Biochemist: The target is the copper chaperone CopZ from Actinomycetota: MAIQKETYPVLGMTCAVCVRKIEKVLEQMEGILEVSVNFASENIRLAYDDQKTGIERISKTIKDIGYELLV

The starting binder is a nanobody, numbered sequentially: QVQLQESGGGLVQPGGSLRLSCAASGDIFDKYTLGWYRQAPGHQRELVAVKASGPNESYTESVKGRFTISRDNARKMVYLQMNSLKPEDTAVYYCNAWRIYSLGDDVYEEDYWGQGTQVTVSS

This is the structural model for those sequences.
């Protein structure tokens, strides 16, 4: 098991309320250990178990709720 | 700002069970990801189990099905239930609390460790 800690830009965040929506959705996703969305910097800091999830699944989840992760 | 103290280590026979406890003091326990690490003599410290502030948890492969991590936010406690113990589980076990977050353009990481508790599995 390896915990991956990565930061990516996120497109489509048009209000501060978006931050909590993204954090709540991702925190429930299997394998996610930590989520920190920064509205001002338009990025997201992630920590996850790379045996349970990966950046492709995370990116898809973000896209499904209306935002775009730049991997 | 967060202080961690492990307890519950000791000597146990192979196949036995042991429960480690870690008491936290300080701020904002419920926001941290909690973990147990271990270090055997001559080896690097390795992750054993991790419990997110949310619903998720993960285990290193060698302990899956034998160890269970849990947390009690009200009492500021994290536990490691260790069953079916083997000699290779012999190590100093460390409690860990970590968190990452962003303010402005900066990313902050917090990482706190206890002093460790010895677990010895021997006949």
């Amino acid at each position: 098991m390896a915990i991956q800690k990565e930061t990516y830009p996120v497109l489509g965040m048009t209000c501060a309320v978006c931050v909590r929506k993204i954090e709540k959705v991702l925190e429930q996703m299997e394998g996610i250990l930590e989520v920190s969305v920064n509205f001002a910097s338009e990025n997201i800091r992630l920590a996850y178990d790379d045996q349970k999830t990966g950046i492709e699944r995370i990116s898809k989840t973000i896209k499904d709720i209306g935002y775009e992760l730049l991997v | 700002q967060v202080q961690l103290q492990e307890s519950g280590g000791g000597l146990v026979q192979p196949g036995g069970s042991l429960r480690l406890s870690c008491a936290a003091s300080g701020d904002i326990f419920d926001k941290y990801t909690l973990g147990w690490y271990r270090q055997a003599p001559g080896h690097q410290r390795e992750l054993v189990a991790v419990k997110a502030s949310g619903p998720n948890e993960s285990y290193t492969e060698s302990v899956k099905g034998r160890f269970t991590i849990s947390r009690d936010n009200a009492r500021k406690m994290v536990y490691l239930q260790m069953n079916s113990l083997k000699p290779e589980d012999t190590a100093v076990y460390y409690c860990n609390a970590w968190r990452i977050y962003s303010l402005g353009d900066d990313v902050y990481e917090e990482d706190y460790w206890g002093q460790g508790t010895q677990v010895t599995v021997s006949s």

Structural biologist: All structures and binding outcomes here are computed predictions, not experimental measurements.

Biochemist: The binder's Ser102, in CDR3, rests against target Asn38, and its backbone hydrogen-bonds to target Ser36. What does S102N do?

Structural biologist: Predicted affinity is about the same. Asparagine keeps those contacts and adds hydrogen bonds to Ser36, which may only replace bonds to water. The starting design remains our template, the best design so far.

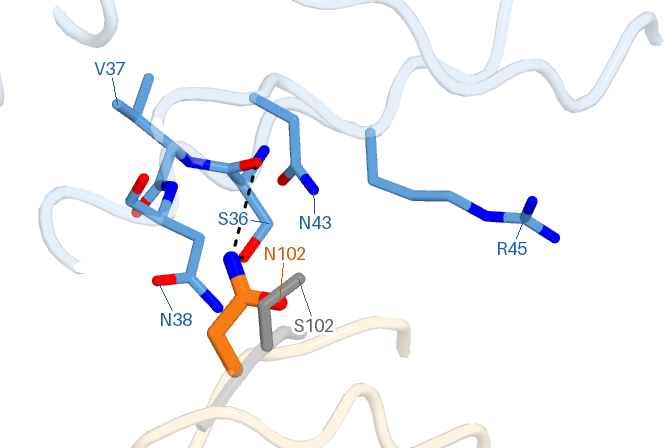
S102N near target Ser36 and Asn38, with the old side chain gray, the new one orange and target residues blue. The close-ups each come from a single predicted structure, whose polar contacts are dashed; the text follows the consensus of the predictions, so the two can differ.

Biochemist: Binder Glu109 forms a salt bridge with target Arg45. What about E109R?

Structural biologist: Predicted affinity is far lower, so the template stays. The variant cannot be placed reliably, but charge reversal probably turns attraction to Arg45 into repulsion.

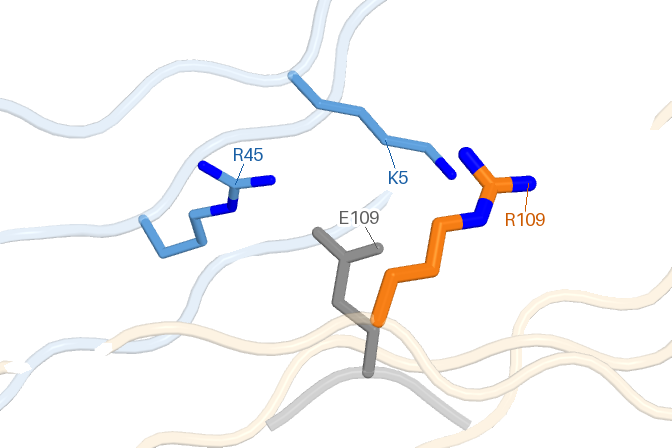
E109R overlaid on the template's pose, beside target Lys5 and Arg45.

Biochemist: Binder Ile100 lies against target Glu34 and Arg45, both in strands. How does I100V fare?

Structural biologist: Predicted affinity hardly moves, and isoleucine stays. The shorter valine touches only Arg45, suggesting that the Glu34 contact adds little.

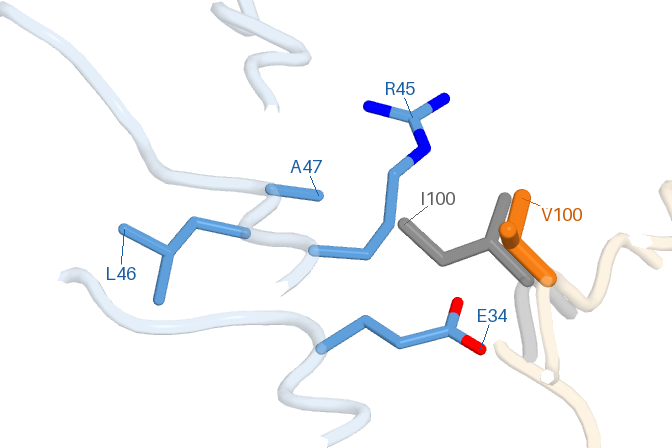
I100V beside target Glu34 and Arg45.

Biochemist: And I100F, at the same spot?

Structural biologist: Predicted affinity is much higher, making this the template. Phenylalanine spreads over target Lys5, Glu34, Ser36, Arg45, Leu46 and Ala47, with a backbone hydrogen bond to Glu34. Farther along CDR3, new backbone bonds reach target Asn38 and Ser41, though binder Ser102 loses its backbone bond to Ser36. A broad ring probably covers these strands better than isoleucine or valine can.

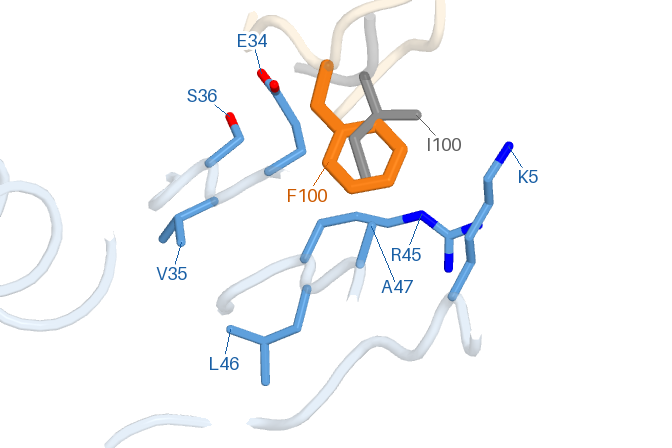
I100F among target Lys5, Glu34, Ser36, Arg45 and Ala47.

Biochemist: Alongside that ring, binder Ser102 now contacts target Ser36, Val37 and Asn38, and binder Glu109 pairs with target Lys5. What happens with F100R, S102Q and E109D?

Structural biologist: Together they give far lower predicted affinity, and none is kept. Binder Gln102 bonds to target Asn38 and Asn43, and binder Asp109 pairs with target Arg45. But the binder's Arg100 covers less surface and brings positive charge near Arg45. That may explain the drop, although no substitution is isolated.

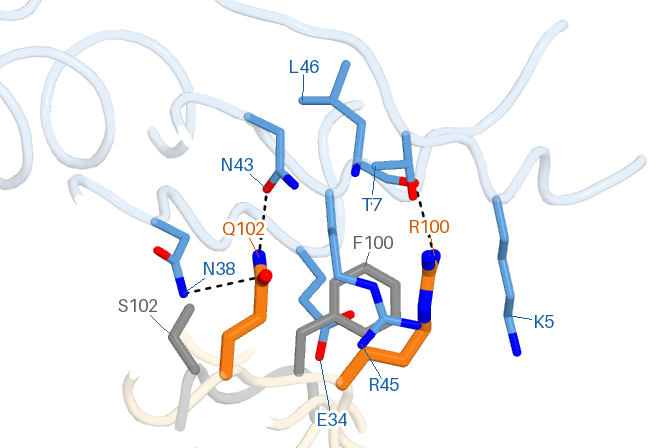
F100R and S102Q near target Glu34, Asn38, Asn43 and Arg45.

Biochemist: Binder Thr33, in CDR1, hydrogen-bonds to target Leu33 and Glu34, while binder Val107 touches target Asn38 and Arg45. What about T33G and V107Q, with E109Q at the Lys5 salt bridge?

Structural biologist: Predicted affinity is much lower, and the template stands. There is no dependable pose to interpret, though removing a hydroxyl and a negative charge could plausibly cost polar contacts.

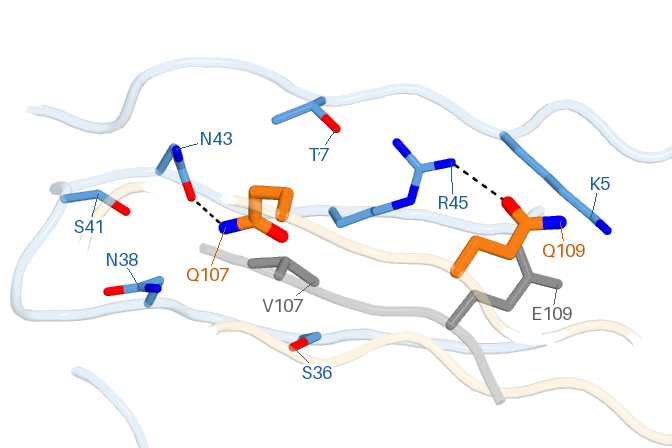
V107Q and E109Q near target Lys5, Asn38 and Arg45.

Biochemist: Binder Ser53, in CDR2, has no stable contact, and binder Trp98 sits against target Lys5, Glu34 and Ala47. How do S53R, W98F and V107I do together?

Structural biologist: This variant has higher predicted affinity and becomes the template. Its Arg53 forms salt bridges with target Glu27 and Glu34, while its Phe98 keeps tryptophan's partners. Its Ile107 extends valine's reach to target Ser36, Asn43 and Ile44, adding a backbone bond to target Arg45. Charge pairing and fuller packing may both help, but their shares cannot be separated.

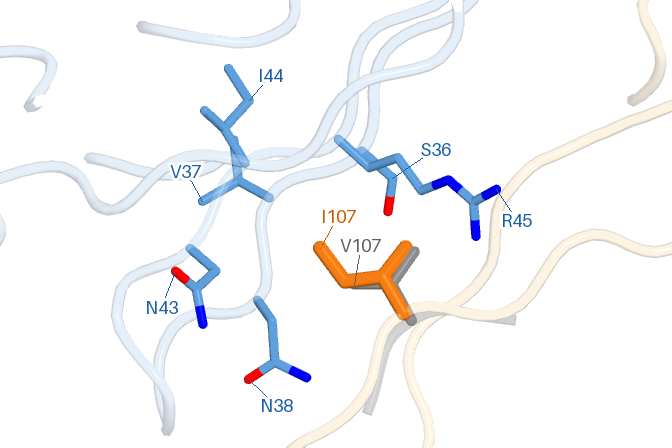
V107I beside target Ser36, Asn38, Asn43, Ile44 and Arg45.

Biochemist: The binder's Phe98 and Phe100 both cover target Lys5, Glu34 and Ala47, and its Ser102 bonds to target Asn38. What comes of F98L, F100I and S102T?

Structural biologist: Predicted affinity is far lower, so all are dropped. Threonine bonds to target Ser36 and Val37, but neither leucine nor isoleucine reaches Ala47. Lost aromatic coverage is the likely cause, consistent with the earlier comparison at position 100.

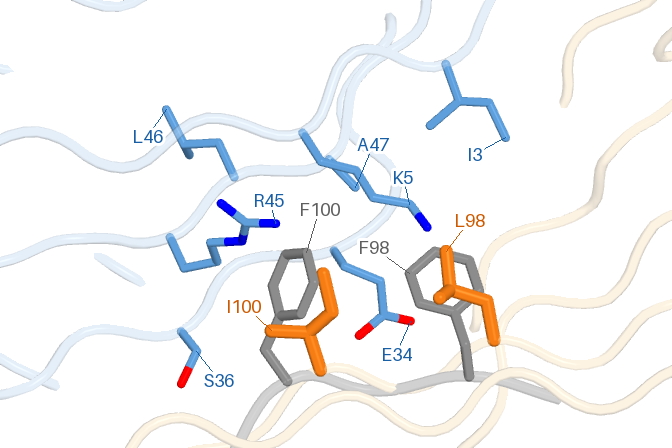
F100I and F98L near target Lys5, Glu34, Arg45 and Ala47.

Biochemist: The backbones of binder Gly104 and Asp105 bond to target Asn38 and Ser41 respectively, beside the patch under binder Ile107. What about G104D, D105Q and I107G?

Structural biologist: The result is much lower predicted affinity, leaving the template in place. Binder positions 104 and 105 disengage, neighbouring Asp106 loses its bond to Asn38, and the new glycine keeps only a backbone bond to target Arg45. Both packing and loop shape probably suffer.

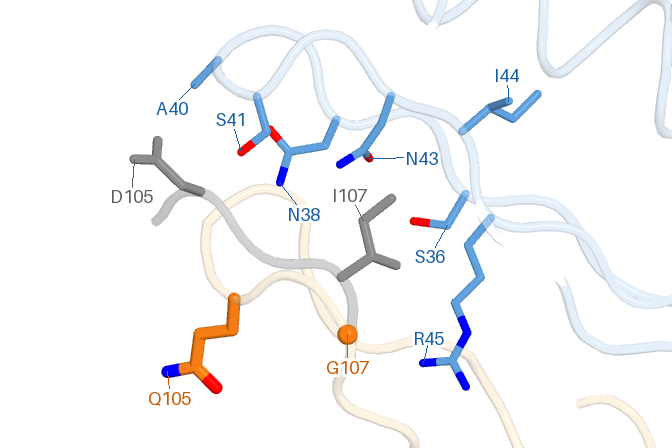
I107G and D105Q near target Asn38, Ser41 and Arg45.

Biochemist: Binder Ile28, in CDR1, makes no lasting target contact. Does I28D matter?

Structural biologist: Predicted affinity is higher, and the substitution joins the template. Aspartate makes no lasting contact either. Elsewhere, binder Ser102 gains bonds to target Ser36 and Val37, while binder Ile107 loses its backbone bond to target Arg45. These shifts don't clearly explain the gain.

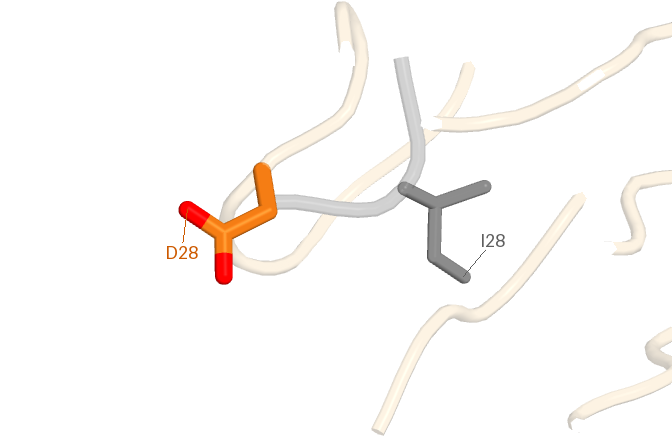
I28D, with the earlier binder overlaid on the variant's pose.

Biochemist: Binder Tyr108 also lacks a consistent partner. What does Y108E do?

Structural biologist: It leaves predicted affinity essentially unchanged and is not kept. Glutamate only grazes target Arg45, apparently too little for useful charge pairing.

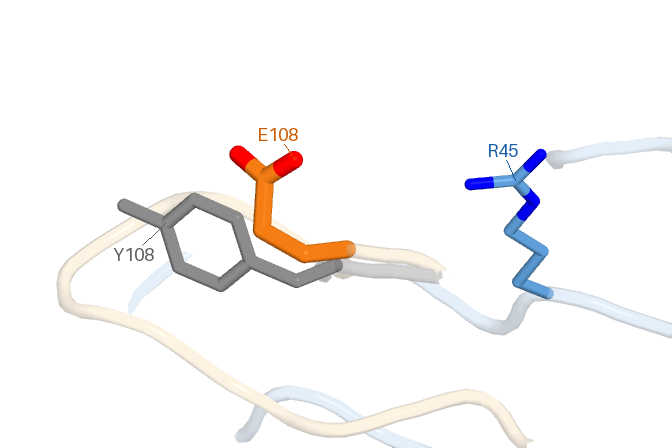
Y108E beside target Arg45.

Biochemist: Binder Ser102 bonds to target Ser36 and Val37 and touches Asn38. How about S102T alone?

Structural biologist: Predicted affinity is similar, so serine stays. Threonine retains only the Asn38 contact, suggesting that those hydrogen bonds are dispensable.

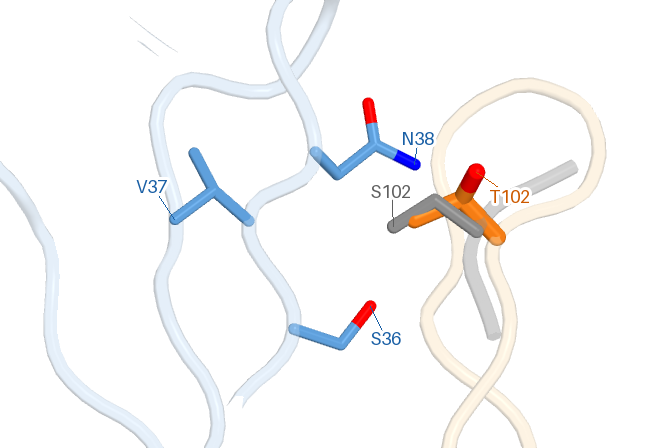
S102T near target Ser36, Val37 and Asn38.

Biochemist: Binder Asn56 hydrogen-bonds to the backbone of target Met29 and Ile32, binder Ser58 to target Asp49, and binder Gly104 to target Asn38. What follows from N56K, S58G and G104T?

Structural biologist: Far lower predicted affinity, with the template unchanged. No trustworthy pose emerges. Disturbing hydrogen bonds in CDR2 and CDR3 at once may be responsible.

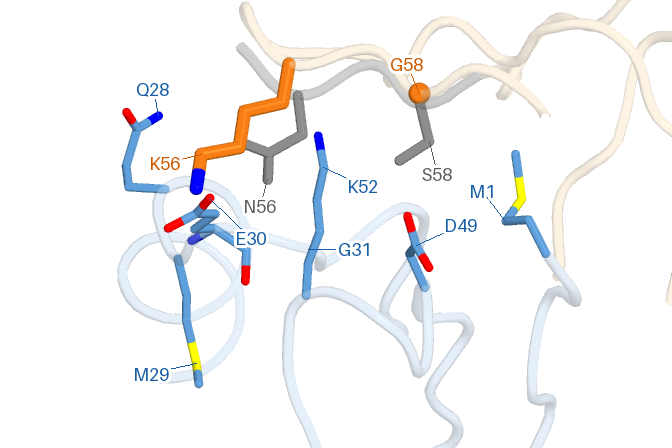
N56K and S58G overlaid on the template's pose, near target Met29, Glu30 and Asp49.

Biochemist: Binder Glu57 bonds through its backbone to target Lys52. And E57T?

Structural biologist: Predicted affinity holds level, and glutamate stays. The bond persists, presumably because it doesn't depend on the side chain.

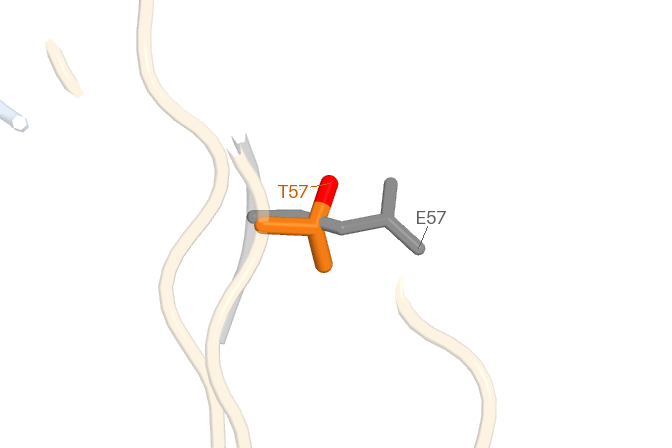
Close-up of the binder's E57T substitution.

Biochemist: Binder Lys31 just brushes target Glu34. What does K31R change?

Structural biologist: Very little in predicted affinity, so it is not adopted. Arginine finds no regular partner, suggesting a peripheral position.

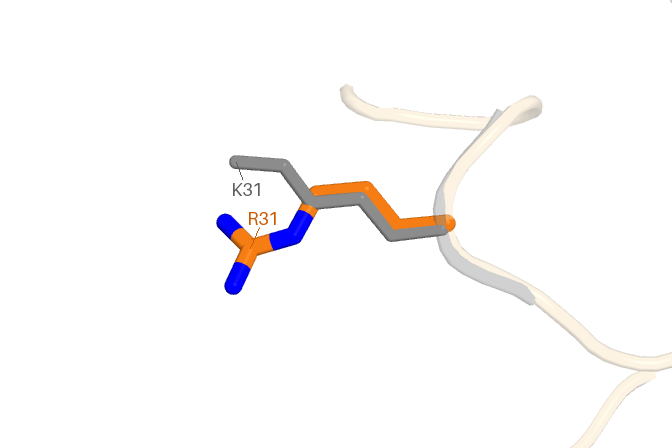
Close-up of the binder's K31R substitution.

Biochemist: Binder Ile107 nestles against target Ser36, Asn38, Asn43, Ile44 and Arg45. How does I107Y compare?

Structural biologist: Predicted affinity is much lower, and isoleucine stays. Tyrosine reaches target Thr7 and bonds to the Asn43 backbone, but leaves Ser36 and Ile44. Binder Ser102 switches hydrogen-bond partners, and binder Asp105 loses target Ser41. The larger ring probably displaces the loop.

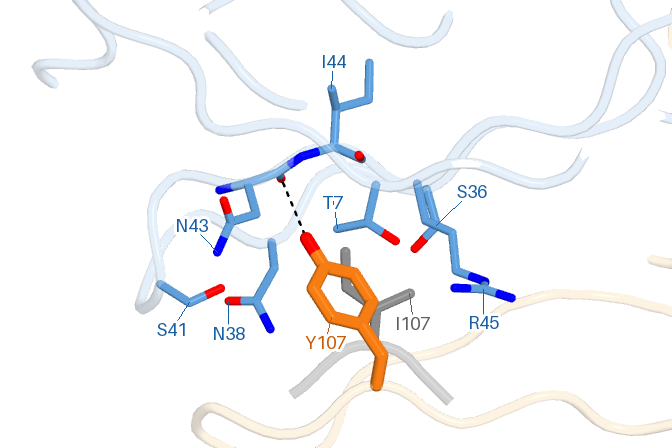
I107Y among target Thr7, Ser36, Asn38, Asn43 and Arg45.

Biochemist: Back at binder Lys31 and its glancing contact with target Glu34, what about K31H?

Structural biologist: There is no real change in predicted affinity, and lysine stays. Histidine also just skims Glu34, probably contributing little.

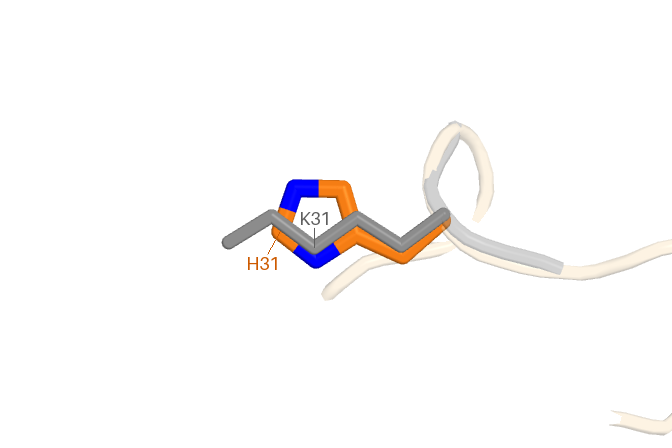
Close-up of the binder's K31H substitution.

Biochemist: Binder Ser58 touches and hydrogen-bonds to target Asp49. What does S58A do?

Structural biologist: Predicted affinity is lower, so serine is retained. Alanine contacts target Met1 instead. Lacking a hydroxyl, it cannot donate serine's hydrogen bond to the carboxylate, which likely explains the loss.

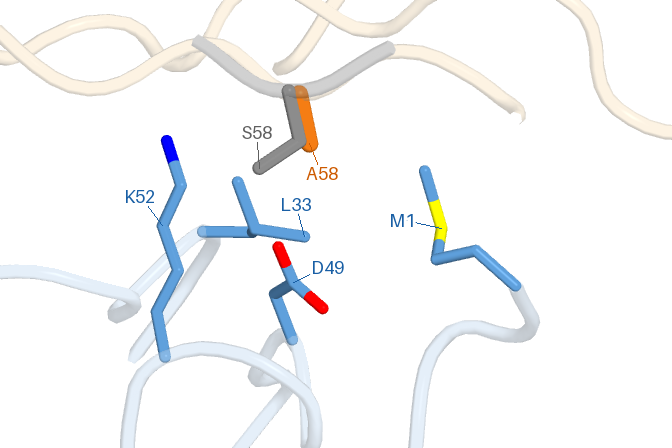
S58A near target Met1 and Asp49.

Biochemist: Which design is best overall?

Structural biologist: The one carrying I28D, S53R, W98F, I100F and V107I, with a confidently modelled interface and far higher predicted affinity than the start: QVQLQESGGGLVQPGGSLRLSCAASGDDFDKYTLGWYRQAPGHQRELVAVKARGPNESYTESVKGRFTISRDNARKMVYLQMNSLKPEDTAVYYCNAFRFYSLGDDIYEEDYWGQGTQVTVSS

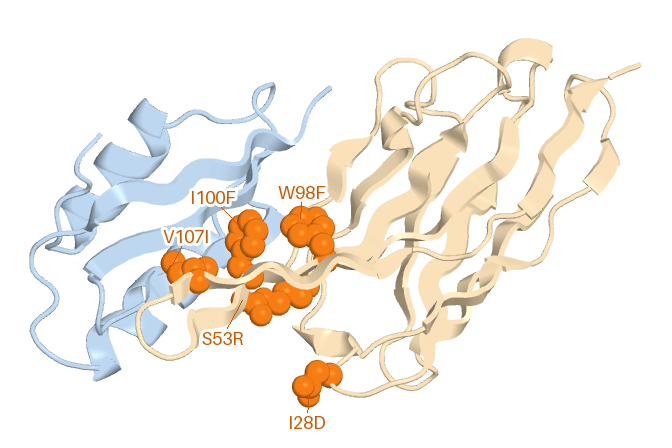
The final complex, with the target pale blue, the binder pale orange and side chains that differ from the start as orange spheres.

Biochemist: What does this target want from a binder?

Structural biologist: The predictions favor a CDR3 that covers the target's strands. Phenylalanine at binder position 100 has the clearest support, accompanied by Phe98 and a branched, nonpolar Ile107. They also favor complementary charges: binder Glu109 facing target Lys5 and Arg45, and probably binder Arg53 facing target Glu27 and Glu34. The binder's Ser58 hydroxyl appears worth keeping, as do its Asn56 and the backbone contacts of positions 104 to 106, though those rest on combined substitutions. Its Asp28 is favored for unclear reasons.

Binder positions 31, 57, 102 and 108 tolerate the single substitutions tried, without gain. The predictions argue against positive charge near target Arg45, smaller aliphatic side chains in place of the paired rings, and tyrosine, or probably glycine, at binder position 107.